# Reading an acidic helical surface: a nanobody against a P-II family nitrogen regulator

One glutamate sits at the centre of this site, and four different side chains of the starting binder reach it. Around it lies a helical surface crowded with more glutamates, broken by a small patch where a histidine and an isoleucine sit side by side. The target is a bacterial P-II family nitrogen regulator, possibly shown here as a single domain. Proteins of this family help bacteria match their metabolism to the nitrogen available. The binder is a nanobody, a single antibody domain that contacts its target mainly through three loops, CDR1, CDR2 and CDR3.

Every structure and every verdict on binding in this tutorial was computed; none was measured in an experiment.

Target sequence: MKLFVFICNKPEKMEEILEGFLEVGITGATIIDSLGMGRILATEVPIFAGLRKSFFGAATASNKTIISVIREPEKIQAAYHIIEEACGSLDDPGVGIAFTLPVESVKGLMPETE

Starting nanobody sequence: QVQLVESGGGLVQAGDSLRLSCAASGRISRTFRFAWFRQAPGKEREFVAAIKRYIDKTYYADSVRGRFTISKDNAKNTVNLRMNSLKSEDTAIYYCAALRRTLDSDPISPEDVDYWGQGTQVTVSS

Backbone model:
Amino acid sequence: MKLFVFICNKPEKMEEILEGFLEVGITGATIIDSLGMGRILATEVPIFAGLRKSFFGAATASNKTIISVIREPEKIQAAYHIIEEACGSLDDPGVGIAFTLPVESVKGLMPETE
Amino acid sequence: QVQLVESGGGLVQAGDSLRLSCAASGRISRTFRFAWFRQAPGKEREFVAAIKRYIDKTYYADSVRGRFTISKDNAKNTVNLRMNSLKSEDTAIYYCAALRRTLDSDPISPEDVDYWGQGTQVTVSS
Repeated sequence: MKLFVFICNKPEKMEEILEGFLEVGITGATIIDSLGMGRILATEVPIFAGLRKSFFGAATASNKTIISVIREPEKIQAAYHIIEEACGSLDDPGVGIAFTLPVESVKGLMPETE
Repeated sequence: QVQLVESGGGLVQAGDSLRLSCAASGRISRTFRFAWFRQAPGKEREFVAAIKRYIDKTYYADSVRGRFTISKDNAKNTVNLRMNSLKSEDTAIYYCAALRRTLDSDPISPEDVDYWGQGTQVTVSS
């Protein structure tokens, strides 16, 4: 069983992603509002604001992070597919990053649906 | 917005096999399921088979379970229906269908379908 993590640089796509997750039976996702280093440098650290704004662009300044504990490898592959259809290839700049971590133990995990 | 084009229909004899193909094009994002329906002369469209687009989950009408197999090729955006052990009662126009929403309904009805193909004729002679 894995912790699935997607740091999404296209937060406007979040509803589409979550609809896809529900369709494949991923029902235990948490969405965290998050800020990337580029946004922090451009908006929250004044000495970088003027120099970094054009470098990072508006799209890279906003992100949301999805986390979900997923048991089945097939659902993890479906999650990547859903994300890439909504956001474009994860190999492309400006989309975000997705990865998995092994989960040693868990409590409070609800049963997955079909 | 989504276009569905069926192919592979034709005239066959009872006991034969046939493969239908459906090519999907256009804006297929948020298309969650593909399905096949059929309409025999003088009857309503009836559900045949469905497959979820993002995961390998399939559904079959009782009349075809064990004889028909739905499959997909996500790289080509195609959906296939392999029909084995065909019977004369399988004679119908077969329609490819696309559904944009998750439905917990069982069976899937024609009213749940968002996009239809033009249909392809399958005729099974005895």

Residues are numbered sequentially along each chain, not by an antibody scheme.

## The starting interface

The central glutamate is the target's E23. In the starting model, the binder's F32 packed against it, R33 formed a salt bridge with it, K52 used its side chain to hydrogen-bond to its backbone, and T102 hydrogen-bonded to it. F32 also lay against the target's E19 and G20.

The rest of CDR1 and CDR2 spread outwards. The binder's R30 paired with E19 and packed on E16, while R53 paired with E85. Y54 covered H81 and I82 and hydrogen-bonded to E85. I55 rested on V24 and E74, and the backbone of D56 hydrogen-bonded to E74, although its acidic side chain sat near that residue's like charge.

Each design below is compared with the parent sequence, meaning the best design up to that point. A swap is carried forward only when its design becomes the new parent.

## CDR3 beside E23

The first design made one swap, T to V at position 102. Judged against the parent sequence, it was predicted to confer essentially no change in binding. T102 had hydrogen-bonded to the target's E23 and packed on it. V102 gave up the hydrogen bond but packed on E19, L22 and E23, and elsewhere the binder's K57 gained a salt bridge with E114. The added nonpolar contact may have offset the lost polar one. The parent kept T102.

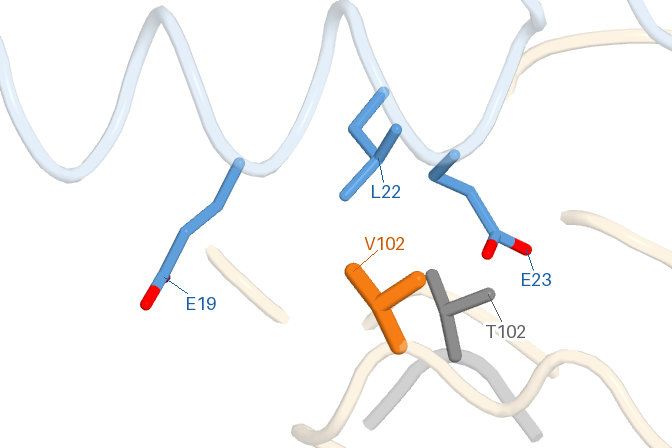
T to V at position 102, with the old side chain in gray, the new one in orange and the target's E19, L22 and E23 in blue. The close-ups each come from a single predicted structure, whose polar contacts are dashed; some don't hold up in repeat predictions, and the text doesn't count them.

## CDR1 and CDR2 across the helices

The next design combined R to K at position 30, Y to G at position 54 and D to T at position 56. Its predicted affinity fell far below that of the parent sequence. The parent's R30 had paired with E19, Y54 had covered H81 and I82, and the backbone of D56 had bonded to E74. The new model gave no dependable placement for any of the three replacements. Glycine has no side chain with which to cover H81 and I82, which probably hurt, but the swaps came together and their shares cannot be separated.

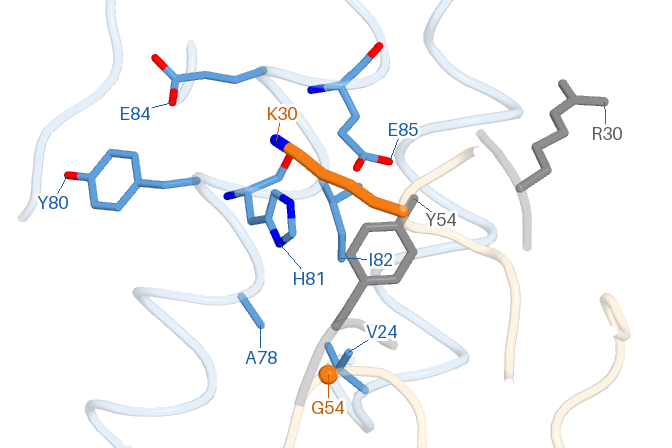
Y to G at position 54 and R to K at position 30, laid onto the earlier design's pose, with the target's H81, I82 and E85 among the residues drawn.

Then came F to W at position 32 alone. Compared with the parent sequence, it was predicted to reduce affinity for the target greatly. F32 had packed on the target's E19, G20 and E23, whereas W32 could not be placed reliably. Tryptophan is also aromatic but larger, so the extra bulk may not have been accommodated in this setting.

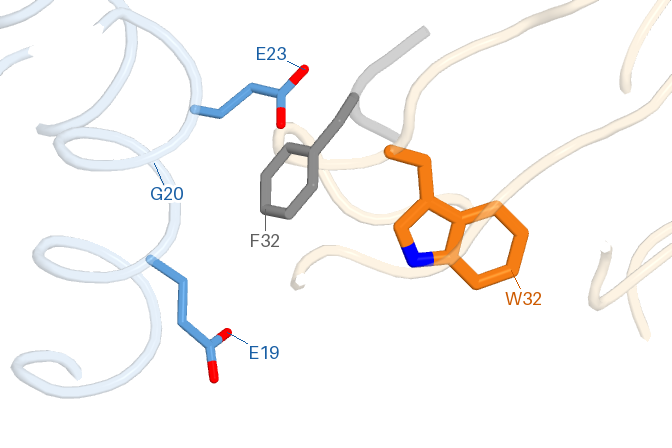
F to W at position 32, drawn with the target's E19, G20 and E23.

In CDR2, the next swap was I to Y at position 55. Judged against the parent sequence, it was predicted to confer much weaker binding. I55 had made a compact, nonpolar contact with V24 and E74, and no trustworthy position emerged for Y55. A larger side chain carrying a polar hydroxyl may have suited this spot poorly.

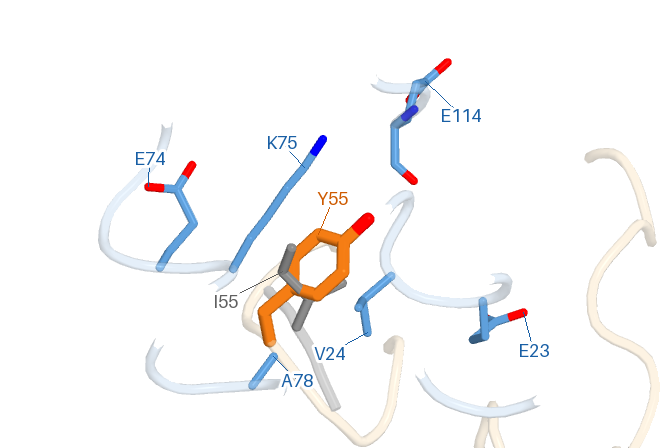
I to Y at position 55, drawn with target residues including V24, E74 and K75.

Another design joined S to P at position 29, F to L at position 32 and Y to W at position 54. Predicted affinity was again far lower than the parent's. S29 had made only slight contact with E16 and E85, while F32 and Y54 had each covered several target residues. None of the replacements settled into a reliable pose. Leucine lacks the aromatic ring of F32, a plausible part of the loss, but this design cannot assign blame among its three swaps.

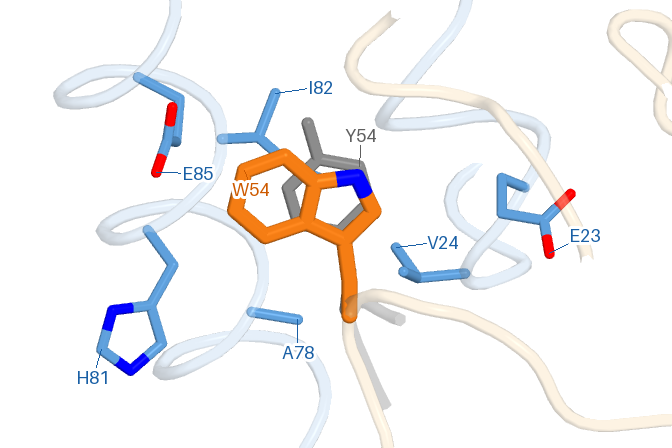
Y to W at position 54, drawn with target residues including H81, I82 and E85.

Position 54 was then changed by itself, from Y to F. Compared with the parent sequence, this swap was predicted to enhance affinity for the target. F54 kept the packing on H81, I82 and E85 but lost the hydrogen bond that Y54 had made to E85. Elsewhere, the binder's R30 gained a salt bridge with E15. The likely lesson is that the ring mattered more here than the hydroxyl. F54 was carried forward in a new parent sequence.

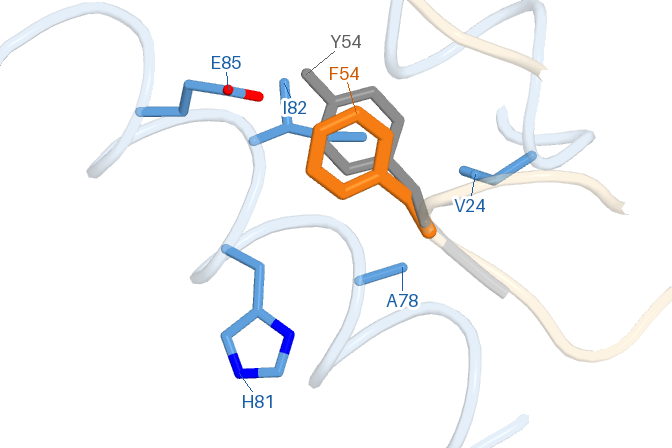
Y to F at position 54, drawn with target residues including H81, I82 and E85.

From that parent, one design combined F to N at position 32, F to V at position 54 and D to N at position 56. Judged against the parent sequence, it was predicted to confer far weaker binding. Two aromatic side chains were gone, one from beside E19, G20 and E23 and the other from above H81 and I82. No replacement could be placed with confidence. Losing both rings probably weakened the packing, though the design does not reveal how much each swap cost.

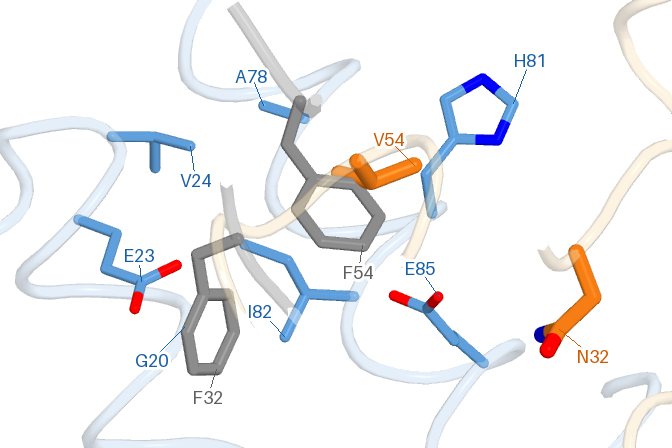
F to V at position 54 and F to N at position 32, drawn with target residues including G20, E23, H81 and I82.

## L103 and the basic residues of CDR2

Next, L to I at position 103 was tried alone. Predicted affinity dropped far below the parent's. L103 had no steady contact with the target, and I103 had no reliable pose. The two side chains are equal in size and both nonpolar, so the contacts do not explain so large a fall.

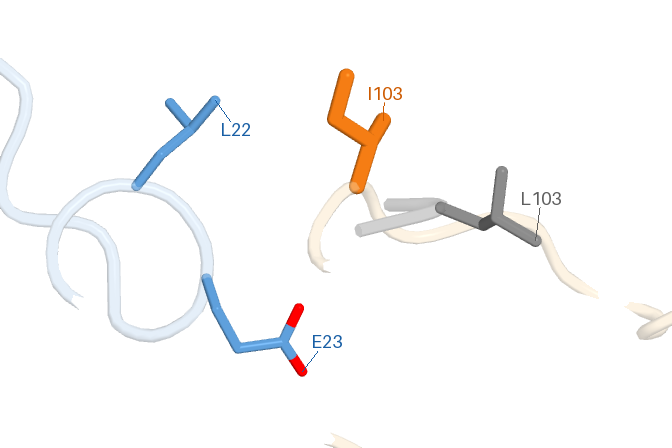
L to I at position 103, laid onto the earlier design's pose, with the target's L22 and E23.

A broader design made K to S at position 52, R to Y at position 53 and L to K at position 103. Compared with the parent sequence, it was predicted to reduce affinity severely. K52 had hydrogen-bonded to the backbone of E23, and R53 had formed a salt bridge with E85. Their replacements, like K103, lacked a dependable placement. Removing two positive charges from an acidic surface is a reasonable suspect, but L103 changed as well.

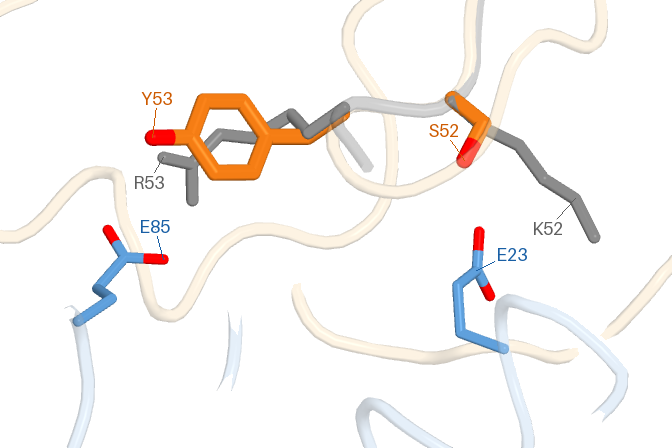
K to S at position 52 and R to Y at position 53, laid onto the earlier design's pose, with the target's E23 and E85.

## CDR1 and CDR2 around E16, E23 and H81

With F54 now in the parent, F to W at position 32 was tested again. Judged against the parent sequence, it was predicted to confer much poorer binding. F32 still packed on E19, G20 and E23, and W32 still found no reliable position. Changing Y54 to F had not made room for the bigger ring, if room was indeed the problem.

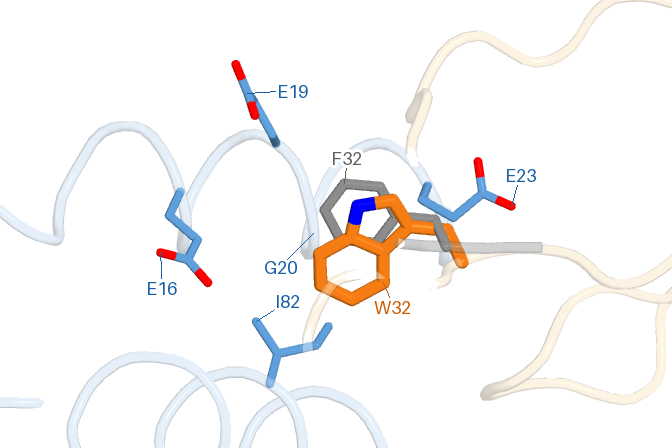
F to W at position 32, drawn with the target's E16, E19, G20, E23 and I82.

A gentler-looking swap followed, I to L at position 28. Predicted affinity was nevertheless far below the parent's. Both I28 and L28 made only marginal contact with the target's E85. The direct contacts therefore give no reason for the loss.

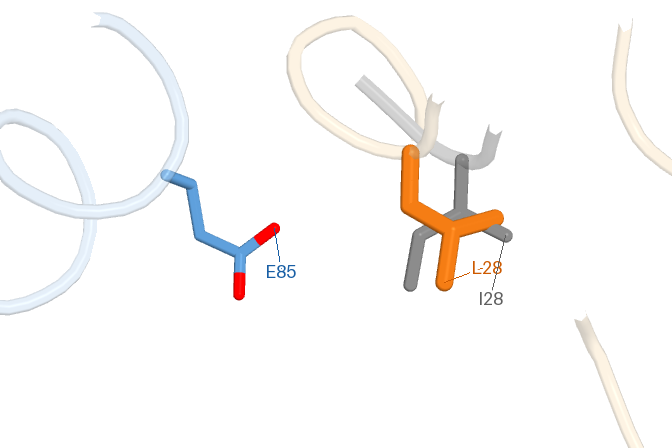
I to L at position 28, drawn with the target's E85.

F to N at position 32 was then made without companions. Compared with the parent sequence, it was predicted to reduce affinity greatly. F32's packing on E19, G20 and E23 was not replaced by any confidently placed N32 contact. Asparagine is polar but has no aromatic ring, which may be what this position missed. The result also shows that this swap alone was enough for a large predicted loss, without the changes at 54 and 56 that had accompanied it earlier.

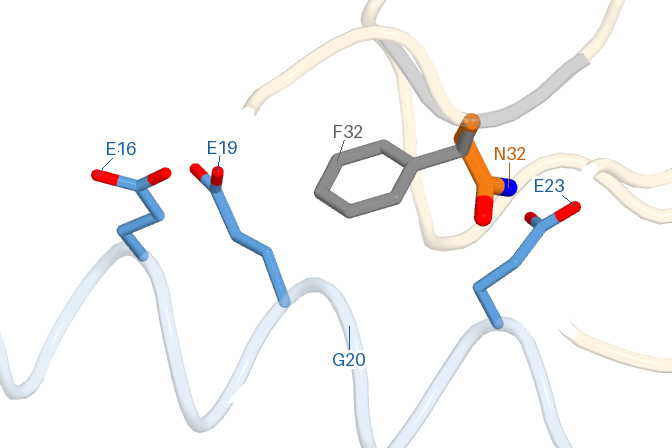
F to N at position 32, laid onto the earlier design's pose, with the target's E16, E19, G20 and E23.

At position 52, K was changed to I. Judged against the parent sequence, the swap was predicted to confer far weaker binding. K52 had packed on E23 and hydrogen-bonded to its backbone, whereas I52 had no trustworthy pose. Isoleucine's side chain can neither form that hydrogen bond nor offer a positive charge to the glutamate, a likely reason for the fall.

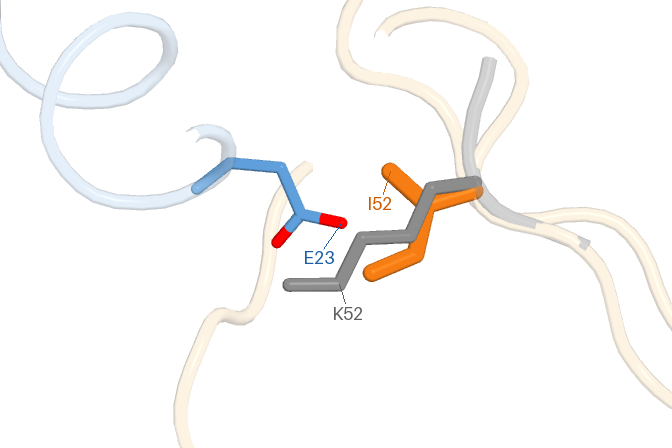
K to I at position 52, laid onto the earlier design's pose, with the target's E23.

The next swap was S to Y at position 29. Predicted affinity fell well below that of the parent sequence, by a large margin. S29 had only grazed E16, and the model could not place Y29 securely. Tyrosine is much larger than serine, so crowding is possible.

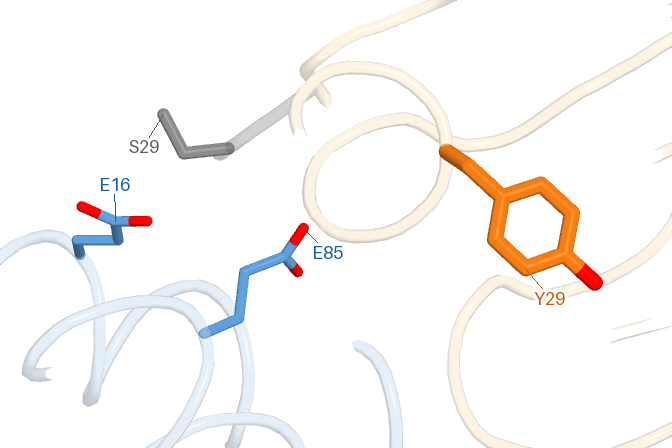
S to Y at position 29, laid onto the earlier design's pose, with the target's E16 and E85.

Three swaps then came together: F to S at position 54, D to E at position 56 and D to N at position 104. Compared with the parent sequence, the design was predicted to reduce affinity drastically. F54 had covered H81, I82 and E85, the backbone of D56 had bonded to E74, and D104 had packed on E114. None of the new side chains was placed reliably. Small, polar serine is a poor substitute for an aromatic ring, but the other two swaps may also have contributed.

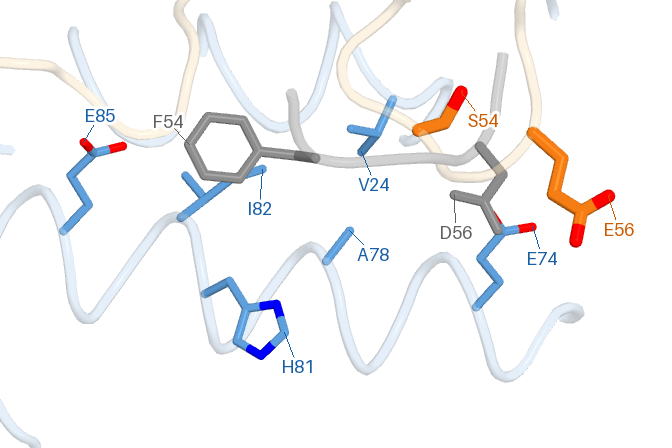
F to S at position 54 and D to E at position 56, laid onto the earlier design's pose, with target residues including E74, H81 and I82.

## CDR1 and CDR3 along the E16 to E23 helix

The following design combined I to L at position 28, T to I at position 31 and F to W at position 32. Judged against the parent sequence, it was predicted to confer improved binding to the target. W32 now had a confident place, packing on E16, E19, G20, E23 and I82 and hydrogen-bonding to E19. L28 still only brushed E85, and I31, like T31 before it, made no steady contact.

The wider reach of W32 may account for the gain, yet W32 alone had failed twice and L28 alone had failed once. The benefit belongs to the combination, and T to I at 31 was never tested separately. All three swaps entered the new parent sequence.

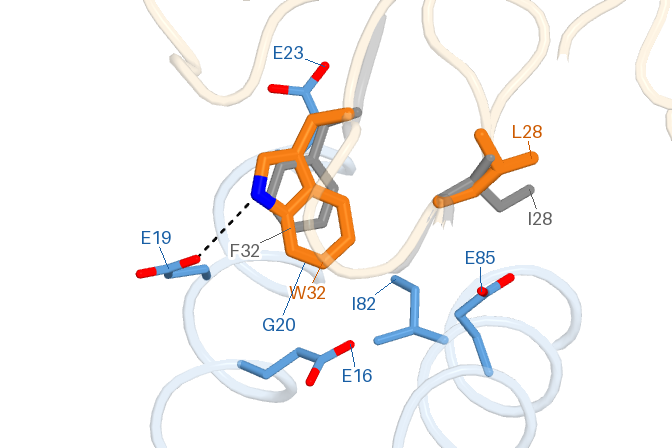
F to W at position 32 and I to L at position 28, drawn with target residues including E16, E19, E23, I82 and E85.

On that background, S to N at position 29 was tried. Predicted affinity improved over the parent sequence. S29 had barely met E16 and E85. N29 packed on E16, hydrogen-bonded to it, and used its side chain to hydrogen-bond to the backbone of E85. F54 lost its packing on E85 but kept H81 and I82. A modestly larger, polar side chain seems to have suited this spot, and N29 was carried forward.

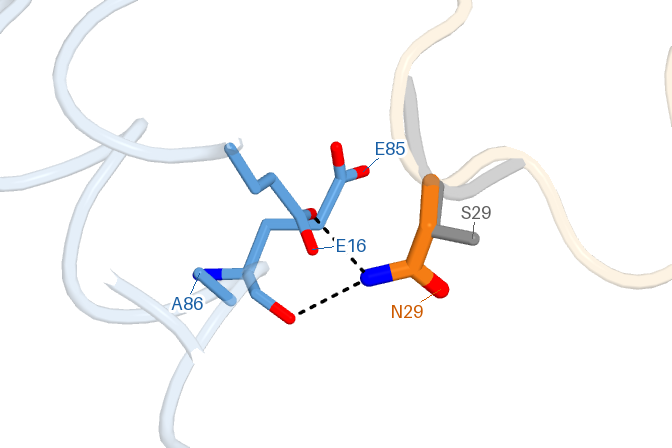
S to N at position 29, drawn with the target's E16, E85 and A86.

W to L at position 32 came next. Compared with the parent sequence, it was predicted to reduce affinity greatly. W32 had packed across five target residues and hydrogen-bonded to E19, while L32 had no reliable placement. Leucine is nonpolar but has neither an aromatic ring nor a side chain able to hydrogen-bond, which probably explains much of the loss.

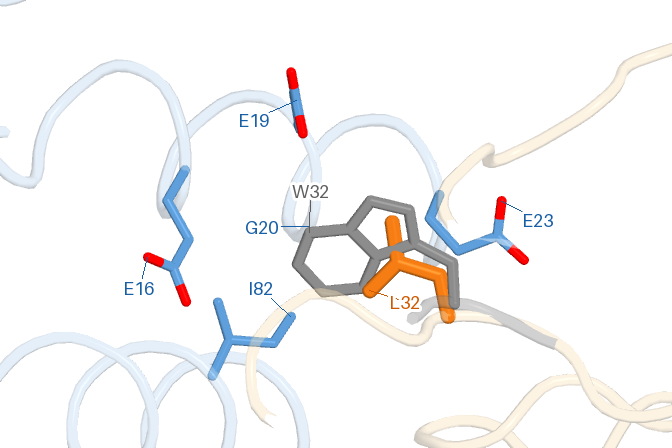
W to L at position 32, laid onto the earlier design's pose, with the target's E16, E19, G20, E23 and I82.

In CDR3, T to K at position 102 was then tested. Judged against the parent sequence, it was predicted to confer much weaker binding. T102 had packed on E19, and K102 could not be placed dependably. A positive charge might have been expected to suit these glutamates, so the contacts leave this result unexplained.

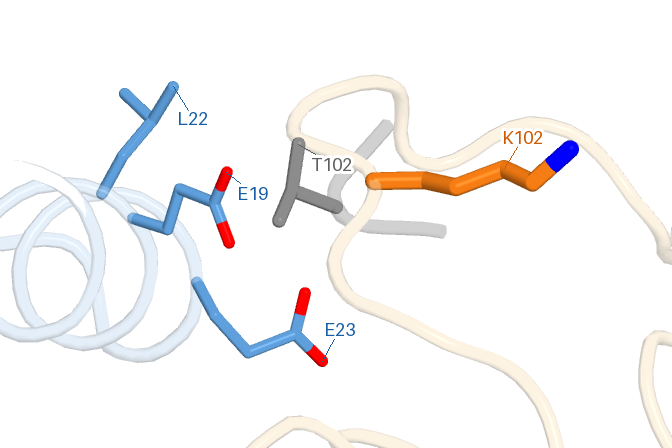
T to K at position 102, laid onto the earlier design's pose, with the target's E19, L22 and E23.

## The assembled interface

The best design overall was the one that added N29. Relative to the start it carried L28, N29, I31, W32 and F54, and its predicted affinity was far better.

Final nanobody sequence: QVQLVESGGGLVQAGDSLRLSCAASGRLNRIWRFAWFRQAPGKEREFVAAIKRFIDKTYYADSVRGRFTISKDNAKNTVNLRMNSLKSEDTAIYYCAALRRTLDSDPISPEDVDYWGQGTQVTVSS

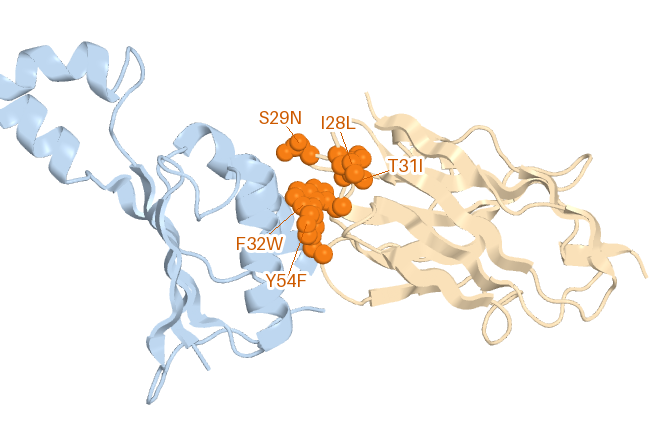
The whole final complex, with the target in pale blue, the binder in pale orange and the side chains that differ from the start as orange spheres.

## What this target wants from a binder

The predictions favor a binder that answers the acidic helices with positive charge and well-placed polar groups, while covering H81 and I82 with an aromatic ring.

At position 32, they favor an aromatic side chain. Tryptophan had the widest contact in the final model, but it succeeded only alongside L28 and I31, so it should be treated as part of a set. Asparagine failed alone in place of phenylalanine, and leucine failed alone in place of tryptophan. At position 54, phenylalanine was preferred to tyrosine. Glycine, valine, serine and tryptophan appeared there only in failed combinations, so the case against each is suggestive.

Positive charge runs through the middle of the final interface: R30 pairs with E15 and E19, R33 and K52 with E23, and R53 with E85. The evidence is firmest for K52, where isoleucine alone was costly. R30 and R53 were changed only in groups, and R33 was never changed, so their value is inferred from their contacts.

Position 29 favors asparagine, which reaches E16 and the backbone of E85; bulky tyrosine is best avoided. Position 55 favors compact isoleucine against V24, E74 and K75, rather than tyrosine. D56 bonds to E74 through its backbone, but its side chain was never tested alone. At position 102, threonine and valine were about equal in the starting design, while lysine did badly in the later one, a warning that positive charge does not help everywhere on an acidic surface.

Finally, residues with little or no target contact still deserve care. The single swaps at positions 28 and 103 were predicted to be very costly for reasons the contacts do not show, and L28 was tolerated only in combination.